# Shaping a nanobody against a DUF6894 family protein

An aspartate sits between a leucine and a proline in one loop of this target, a compact charged group flanked by nonpolar side chains. The target is a DUF6894 family protein from Alphaproteobacteria, possibly a single domain of it, and the binder is a nanobody.

Target sequence: MPRFFMHLVDGVDRILDPEGVEMPREAVEGYALRCARDCIAGDVRRGDIDFSYRIEVRDEADRLVHRLEFKDAVTIMTAPRVRPGTASSRSG

Starting nanobody: QVQLQESGGGLVQAGGSLRLSCAASGRTVSKRPMGWFRQAPGKEREFVATIYSISGSSYYTDSVKGRFTISRDNAKNTVYLQMNSLKPDDTAVYYCAATGRGVSTLTSASDVDYWGQGTQVTVSS

The predicted pose of the binder on its target:
Amino acid sequence: MPRFFMHLVDGVDRILDPEGVEMPREAVEGYALRCARDCIAGDVRRGDIDFSYRIEVRDEADRLVHRLEFKDAVTIMTAPRVRPGTASSRSG
Amino acid sequence: QVQLQESGGGLVQAGGSLRLSCAASGRTVSKRPMGWFRQAPGKEREFVATIYSISGSSYYTDSVKGRFTISRDNAKNTVYLQMNSLKPDDTAVYYCAATGRGVSTLTSASDVDYWGQGTQVTVSS
């Protein structure tokens, strides 16, 4: 099973994944997304959102396999939505 | 400001199990490695295990591999050490440890910025 290292990088620190995690290559992107969302959820519980982080996934040869910016891990919705008219749902 | 509180220590027979907990309070850096060290009587504080909060990856000193499992609940800011197949040589005060800012690893006592007060584990033969 290949091993991948999920390093966390921000504007101040580089936090290295010292052991890595064994997984099939096709699981890497989904796993990185989960890791990023867990971090963001923790930040939200503390009252902030910090998109300055990214996860850099590297293989055992230290080659960059995947990069995930935290801002790309979630969707921010701030504008009110306008519902479609209810008359069409009733006539249909 | 940052406080680490260990619990779960005690007296257990060889071959038995214990589960240690370390609750972090205050402004703990939730993305930093956390881990466990131990100090036996007359010995230096030695590395036991660490967990990387982002991926959940972990690594262990050789003498505990296969017997101890470290885990982390990021929502509770709590780290656990499940200790199975305990041996008398595992008798020590177990300390929770965490790093501060900078490039972070947690495999030496010199890497540690925050220590807990320790919890005694005693394994009888």
């Amino acid at each position: 099973m290949p091993r991948f290292f999920m390093h966390l990088v921000d504007g101040v620190d580089r936090i290295l994944d010292p052991e890595g995690v064994e997984m099939p290559r096709e699981a890497v992107e989904g796993y990185a997304l989960r890791c990023a969302r867990d971090c963001i959820a923790g930040d939200v519980r503390r009252g902030d959102i910090d998109f300055s982080y990214r996860i850099e996934v590297r293989d055992e040869a230290d080659r960059l396999v995947h990069r995930l910016e935290f801002k790309d891990a979630v969707t921010i919705m701030t504008a009110p939505r306008v519902r479609p008219g209810t008359a069409s749902s009733r006539s249909g | 400001q940052v406080q680490l509180q260990e619990s779960g220590g005690g007296l257990v027979q060889a071959g038995g199990s214990l589960r240690l907990s370390c609750a972090a309070s205050g402004r703990t850096v939730s993305k930093r490695p956390m881990g466990w060290f131990r100090q036996a009587p007359g010995k230096e504080r030695e590395f036991v295990a660490t967990i990387y909060s982002i991926s959940g990856s972990s690594y262990y000193t050789d003498s505990v591999k296969g017997r101890f499992t470290i885990s982390r609940d990021n929502a509770k800011n709590t780290v656990y050490l499940q200790m199975n197949s305990l041996k008398p040589d595992d008798t020590a005060v177990y300390y929770c440890a965490a790093t501060g800012r900078g490039v972070s690893t947690l495999t030496s006592a010199s890497d540690v910025d925050y220590w807990g007060q320790g919890t005694q584990v005693t394994v009888s033969s």

Every structure and outcome here is a computational prediction, and none was measured in an experiment. Residues are numbered sequentially along each chain, without an antibody numbering scheme. Changes are always in the nanobody, and each design is built on and compared with the baseline, the best design so far. The first baseline is the starting sequence, which the model cannot place on the target with confidence.

## The three CDR loops

The first design combines Y52V and S55N in CDR2 with R101L in CDR3, and it ranks lower than the baseline. It trades an aromatic ring for a small branched group, enlarges a polar side chain and removes a positive charge. With no reliable pose before or after, contacts cannot say which of these matters.

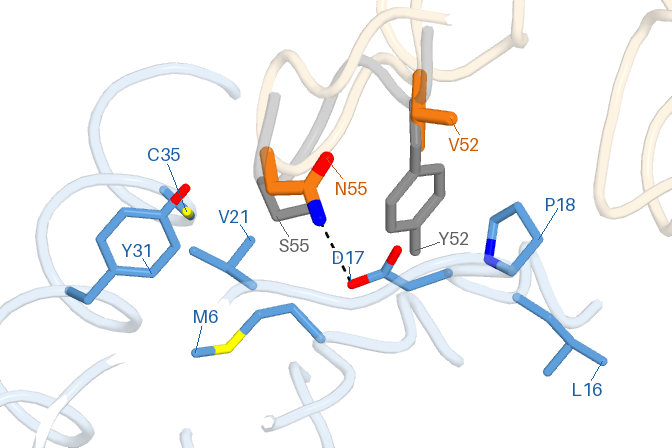
S55N and Y52V near the target's M6, L16, D17 and P18, with old side chains in gray, new ones in orange and target residues in blue. Throughout, dashed lines are the polar contacts of just the one model drawn; some don't hold up in repeat predictions, and the text doesn't count them.

With Y52G, R101G and S104P, the nanobody is less likely to bind, by the model. The glycines remove large side chains and loosen the backbone, while proline restricts it. The pose is still uncertain. Both designs so far replace Y52 and R101, which hints that one or both are useful without separating them.

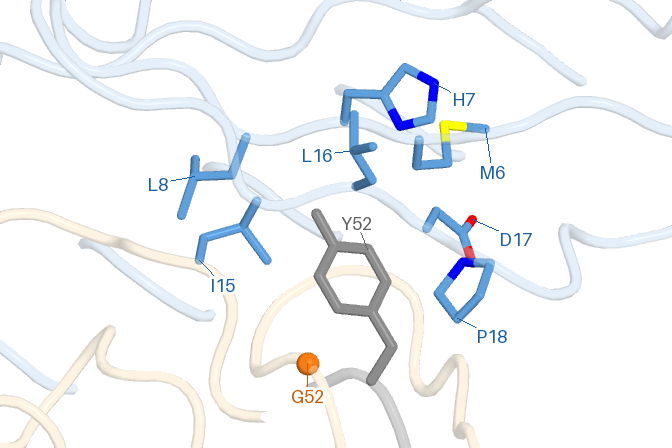
Y52G beside the target's M6, L8, I15, L16, D17 and P18.

S30G, alone in CDR1, scores about level with the baseline. Removing this small polar side chain leaves the placement as unsettled as before, so we learn little about what it might touch.

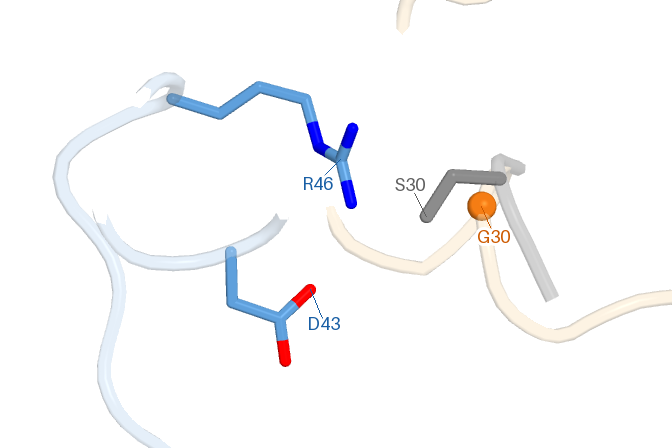
S30G with the target's D43 and R46.

Changing I54L and S55G in CDR2 along with V103T in CDR3 leaves the ranking essentially unchanged. Leucine keeps isoleucine's nonpolar bulk, threonine resembles valine in shape, and glycine drops a hydroxyl. Again there is no dependable pose, and a tie here is weak evidence that these positions are tolerant.

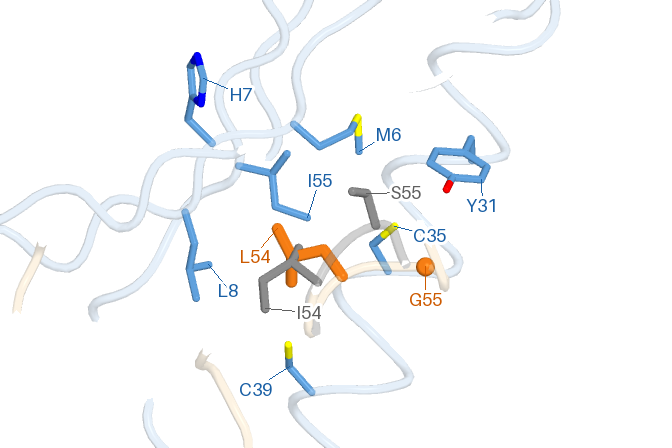
I54L and S55G near the target's M6, L8, Y31, C35 and I55.

T99A, at the base of CDR3, is predicted to improve binding greatly. The nanobody now has a confident pose, yet A99 makes no consistent contact with the target, so its contacts do not explain the gain. One possibility is that replacing a branched, polar side chain with a methyl group lets CDR3 settle against the nanobody's own body and present the loops differently. T99A is carried forward as the new baseline.

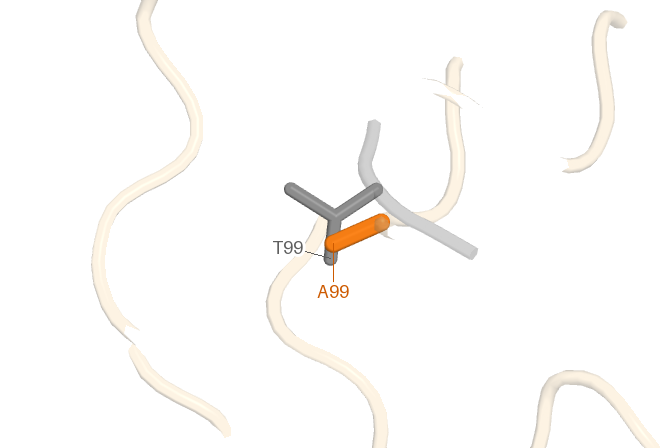
T99A, with no target residue close enough to be drawn.

## The target's loop from D13 to V21

The next design carries G26Q in CDR1, Y59Q in CDR2 and T105A in CDR3, and its predicted binding is about the same as the baseline's. Position 26 only grazes the target's R46, as glycine or glutamine. Y59 lies against the target's P18 and E19, whereas Q59 keeps only E19. Meanwhile A105 rests on P18, which T105 hardly reached, and the nanobody's S30 loses a hydrogen bond to R46. Gains and losses may cancel, or each may be minor. None of the changes is kept.

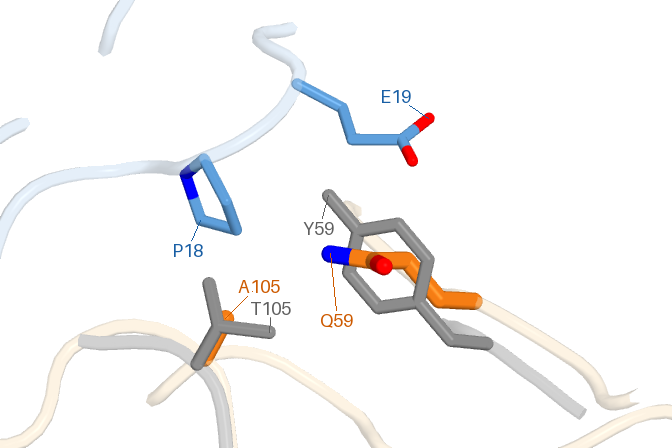
Y59Q and T105A beside the target's P18 and E19.

Y52M ranks far lower. In the baseline, Y52 hydrogen bonds to the target's backbone at M6, L8, I15 and D17, and nestles among M6, I15, L16, D17 and P18. With methionine, the model loses its confident pose. This spot between strand and loop offers both nonpolar surface and backbone polar groups, and tyrosine can serve both with its flat ring and hydroxyl. Flexible methionine has neither feature. The same reasoning would fit the earlier designs with valine or glycine here, although those carried other changes.

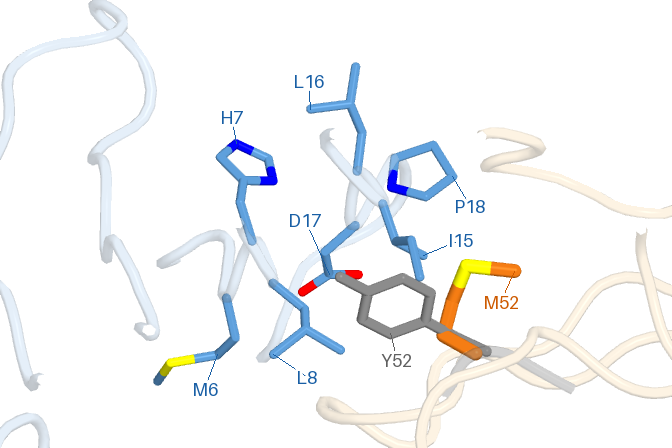
Y52M among the target's M6, L8, I15, L16, D17 and P18.

The CDR3 change G102N makes binding much less likely, by the model. G102 merely brushes the target's D13 and R14, yet with asparagine the pose becomes uncertain. Glycine can adopt unusual backbone angles and fit where a side chain cannot, and either property could matter here. A residue with little contact is not necessarily free to change.

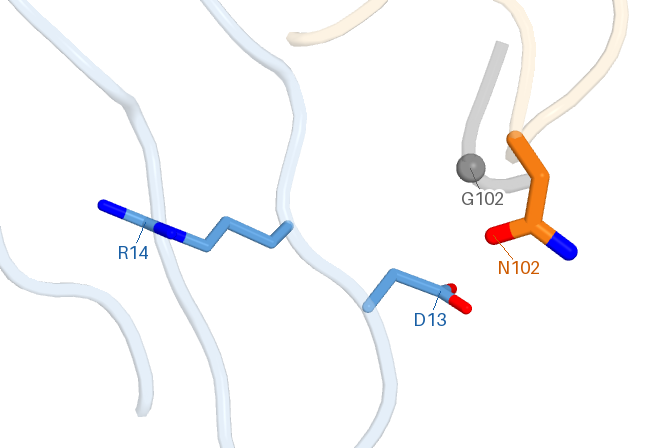
G102N next to the target's D13 and R14.

S53W in CDR2 scores far below the baseline. The serine lightly touches the target's L8 and I15, nonpolar neighbors that might suit a tryptophan, but W53 finds no steady contact. The nanobody's I54 gains packing on the target's C35, while Y52 loses its hydrogen bond to the D17 backbone and framework residue N74 comes away from C39. The large ring probably does not fit and shifts the surrounding interface.

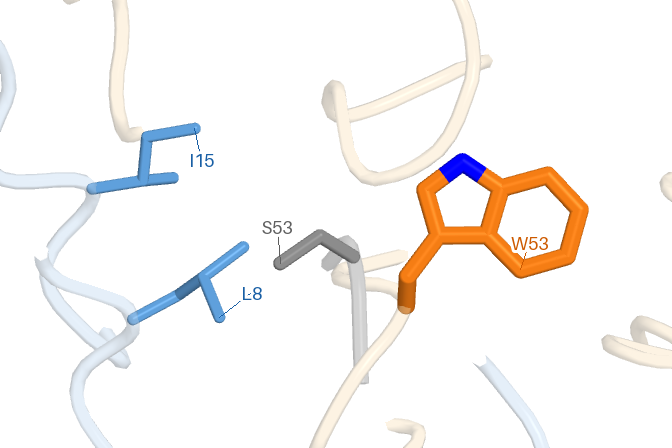
S53W near the target's L8 and I15.

## CDR1 and the charged helix

With S30D, the nanobody is predicted to bind much more weakly. The serine's hydrogen bond to the target's R46 becomes a salt bridge, but the new carboxylate also sits close to the target's negatively charged D43. The nanobody's K31 loses its packing on F70, and framework residue N77 loses both its packing and its backbone hydrogen bond at G42. Since the S30 hydrogen bond was lost earlier at no net cost, repulsion from D43 and the disturbed neighbors are the likelier explanation. A new charge has to suit everything around it.

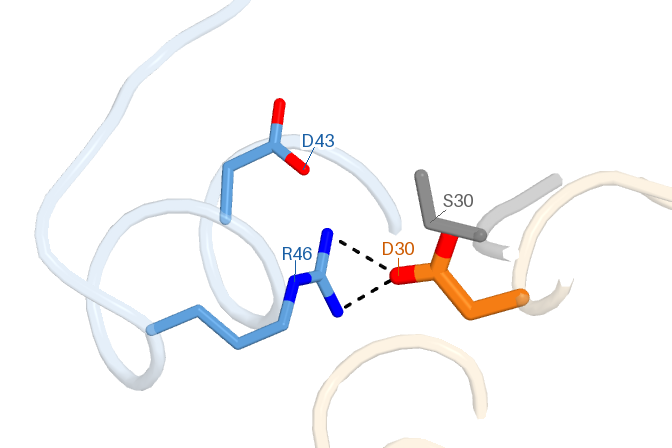
S30D with the target's D43 and R46.

## CDR2 along the target's strand and loop

G26V in CDR1, together with G56P and S58A in CDR2, is predicted to improve binding. The contacts hardly differ. V26 still only skims the target's R46, and A58 skims E19 as the serine did. P56 adds a light touch on V21 to the one G56 made on Y31. Replacing glycines, especially with proline, limits backbone motion and may hold the loops nearer their bound shape, but this design cannot credit any single change. All three enter the baseline.

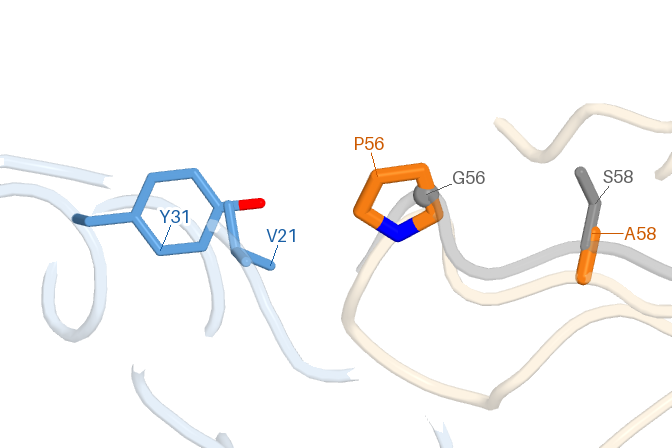
G56P and S58A, with the target's V21 and Y31.

S57M is predicted to impair binding severely. S57 hydrogen bonds to the target's D17 and sits against P18, whereas methionine gives up both and leans on E19. The nanobody's Y52 also loses its packing on M6 and its hydrogen bond to the L8 backbone, and Y59 leaves P18, although K31 gains contact with L8. A short hydroxyl side chain is a natural partner for an aspartate. Methionine cannot donate that bond, and its length appears to unsettle the neighbors.

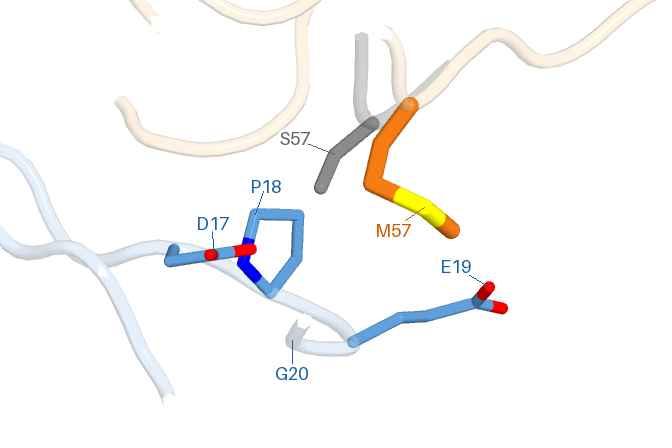
S57M beside the target's D17, P18, E19 and G20.

A design that combines S53A with V26G and P56G, restoring both glycines, ranks lower. G26 remains at the fringe of the target's R46, and A53 brushes I15 as well as the L8 that serine touched. G56 lacks proline's light contacts with V21 and Y31, and the nanobody's I54 no longer rests on M6. A looser CDR2 would fit these observations, though this comparison alone cannot assign the loss.

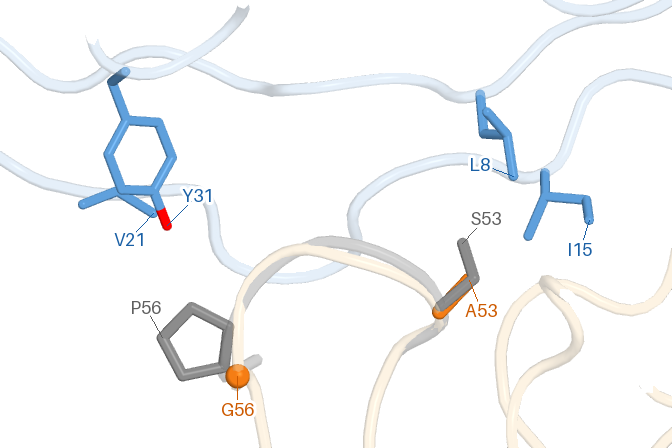
P56G and S53A with the target's L8, I15, V21 and Y31.

S53A on its own scores above the baseline. Like serine, alanine only just reaches the target's L8, so no new contact accounts for the gain. A methyl group may suit this nonpolar spot better than a hydroxyl while avoiding tryptophan's bulk. The result also points to the restored glycines, one or both, as the cause of the previous drop. S53A joins the baseline.

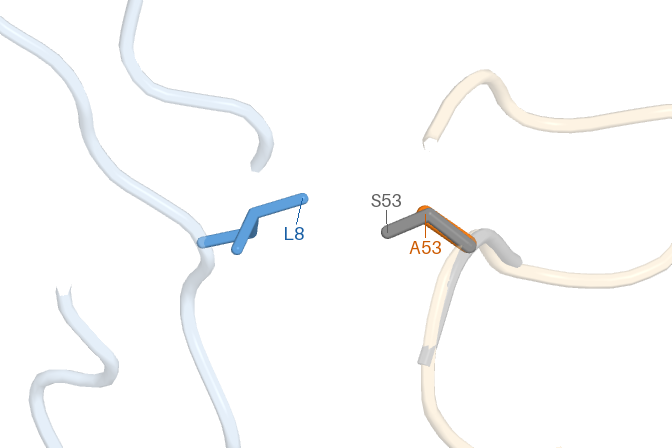
S53A next to the target's L8.

Y59F makes no appreciable difference to predicted binding. Phenylalanine lies on the target's P18 and E19 just as tyrosine does, suggesting that the hydroxyl contributes little. The baseline keeps Y59.

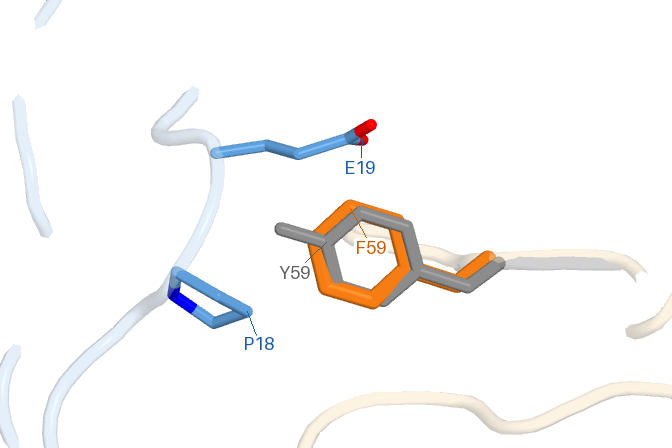
Y59F against the target's P18 and E19.

With I54Y, the design ranks far below the baseline. I54 fits against the target's M6, L8 and I55, a nonpolar patch on its strands, and with tyrosine the model no longer settles on a pose. The longer, rigid side chain with its polar tip is probably a poor match for this space. Leucine, part of an earlier tie, is much closer in size, but it was tried only when the pose was uncertain.

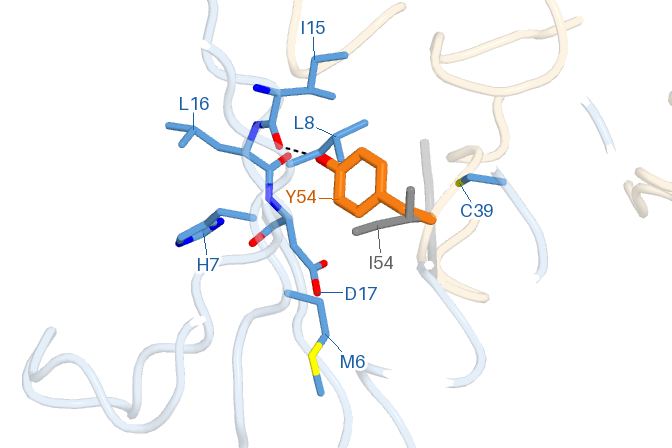
I54Y near the target's M6, H7, L8, I15 and C39.

## What the target wants

The best design overall carries G26V, S53A, G56P, S58A and T99A. It ranks far higher than the starting nanobody and has a confidently predicted interface.

Final nanobody: QVQLQESGGGLVQAGGSLRLSCAASVRTVSKRPMGWFRQAPGKEREFVATIYAISPSAYYTDSVKGRFTISRDNAKNTVYLQMNSLKPDDTAVYYCAAAGRGVSTLTSASDVDYWGQGTQVTVSS

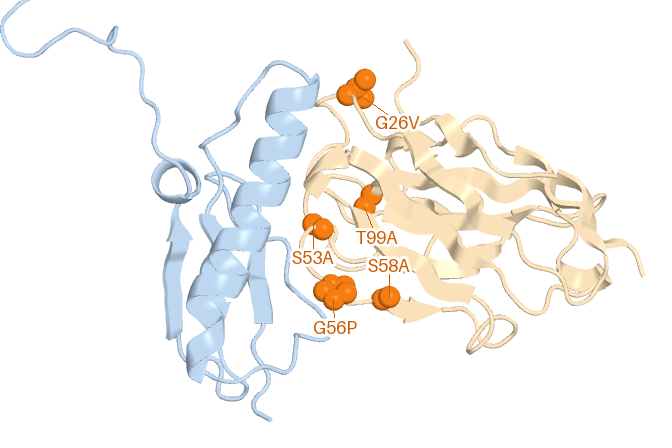
The final complex, with the target in pale blue, the nanobody in pale orange and side chains that differ from the start as orange spheres.

The predictions favor an interface centered on CDR2. They prefer tyrosine at 52 to meet the target's backbone and nonpolar side chains, a compact aliphatic residue at 54 against M6, L8 and I55, and a small hydrogen bond donor at 57 for D17, which the nanobody's S55 also engages. At 59, tyrosine and phenylalanine cover P18 and E19 equally well.

Other modelled contacts surround this center, though none was tested by changing its residue alone. The nanobody's R27 and K31 form salt bridges with the target's D50 and D43, respectively. Its framework residues N74, A75 and N77 meet the helix from D38 to R46, while its P33, R101 and S104 rest on the target's I15, D13 and L16.

The model also favors small residues where contact is light or absent: alanine at 53 and 99, and glycine at 102. It prefers V26 and P56, taken together, over glycines. It disfavors bulky aromatics at 53 and 54, methionine at 52 or 57, and a negative charge at 30 beside the target's D43. Overall, the predictions favor keeping the main contact residues and adjusting the loop positions that support them.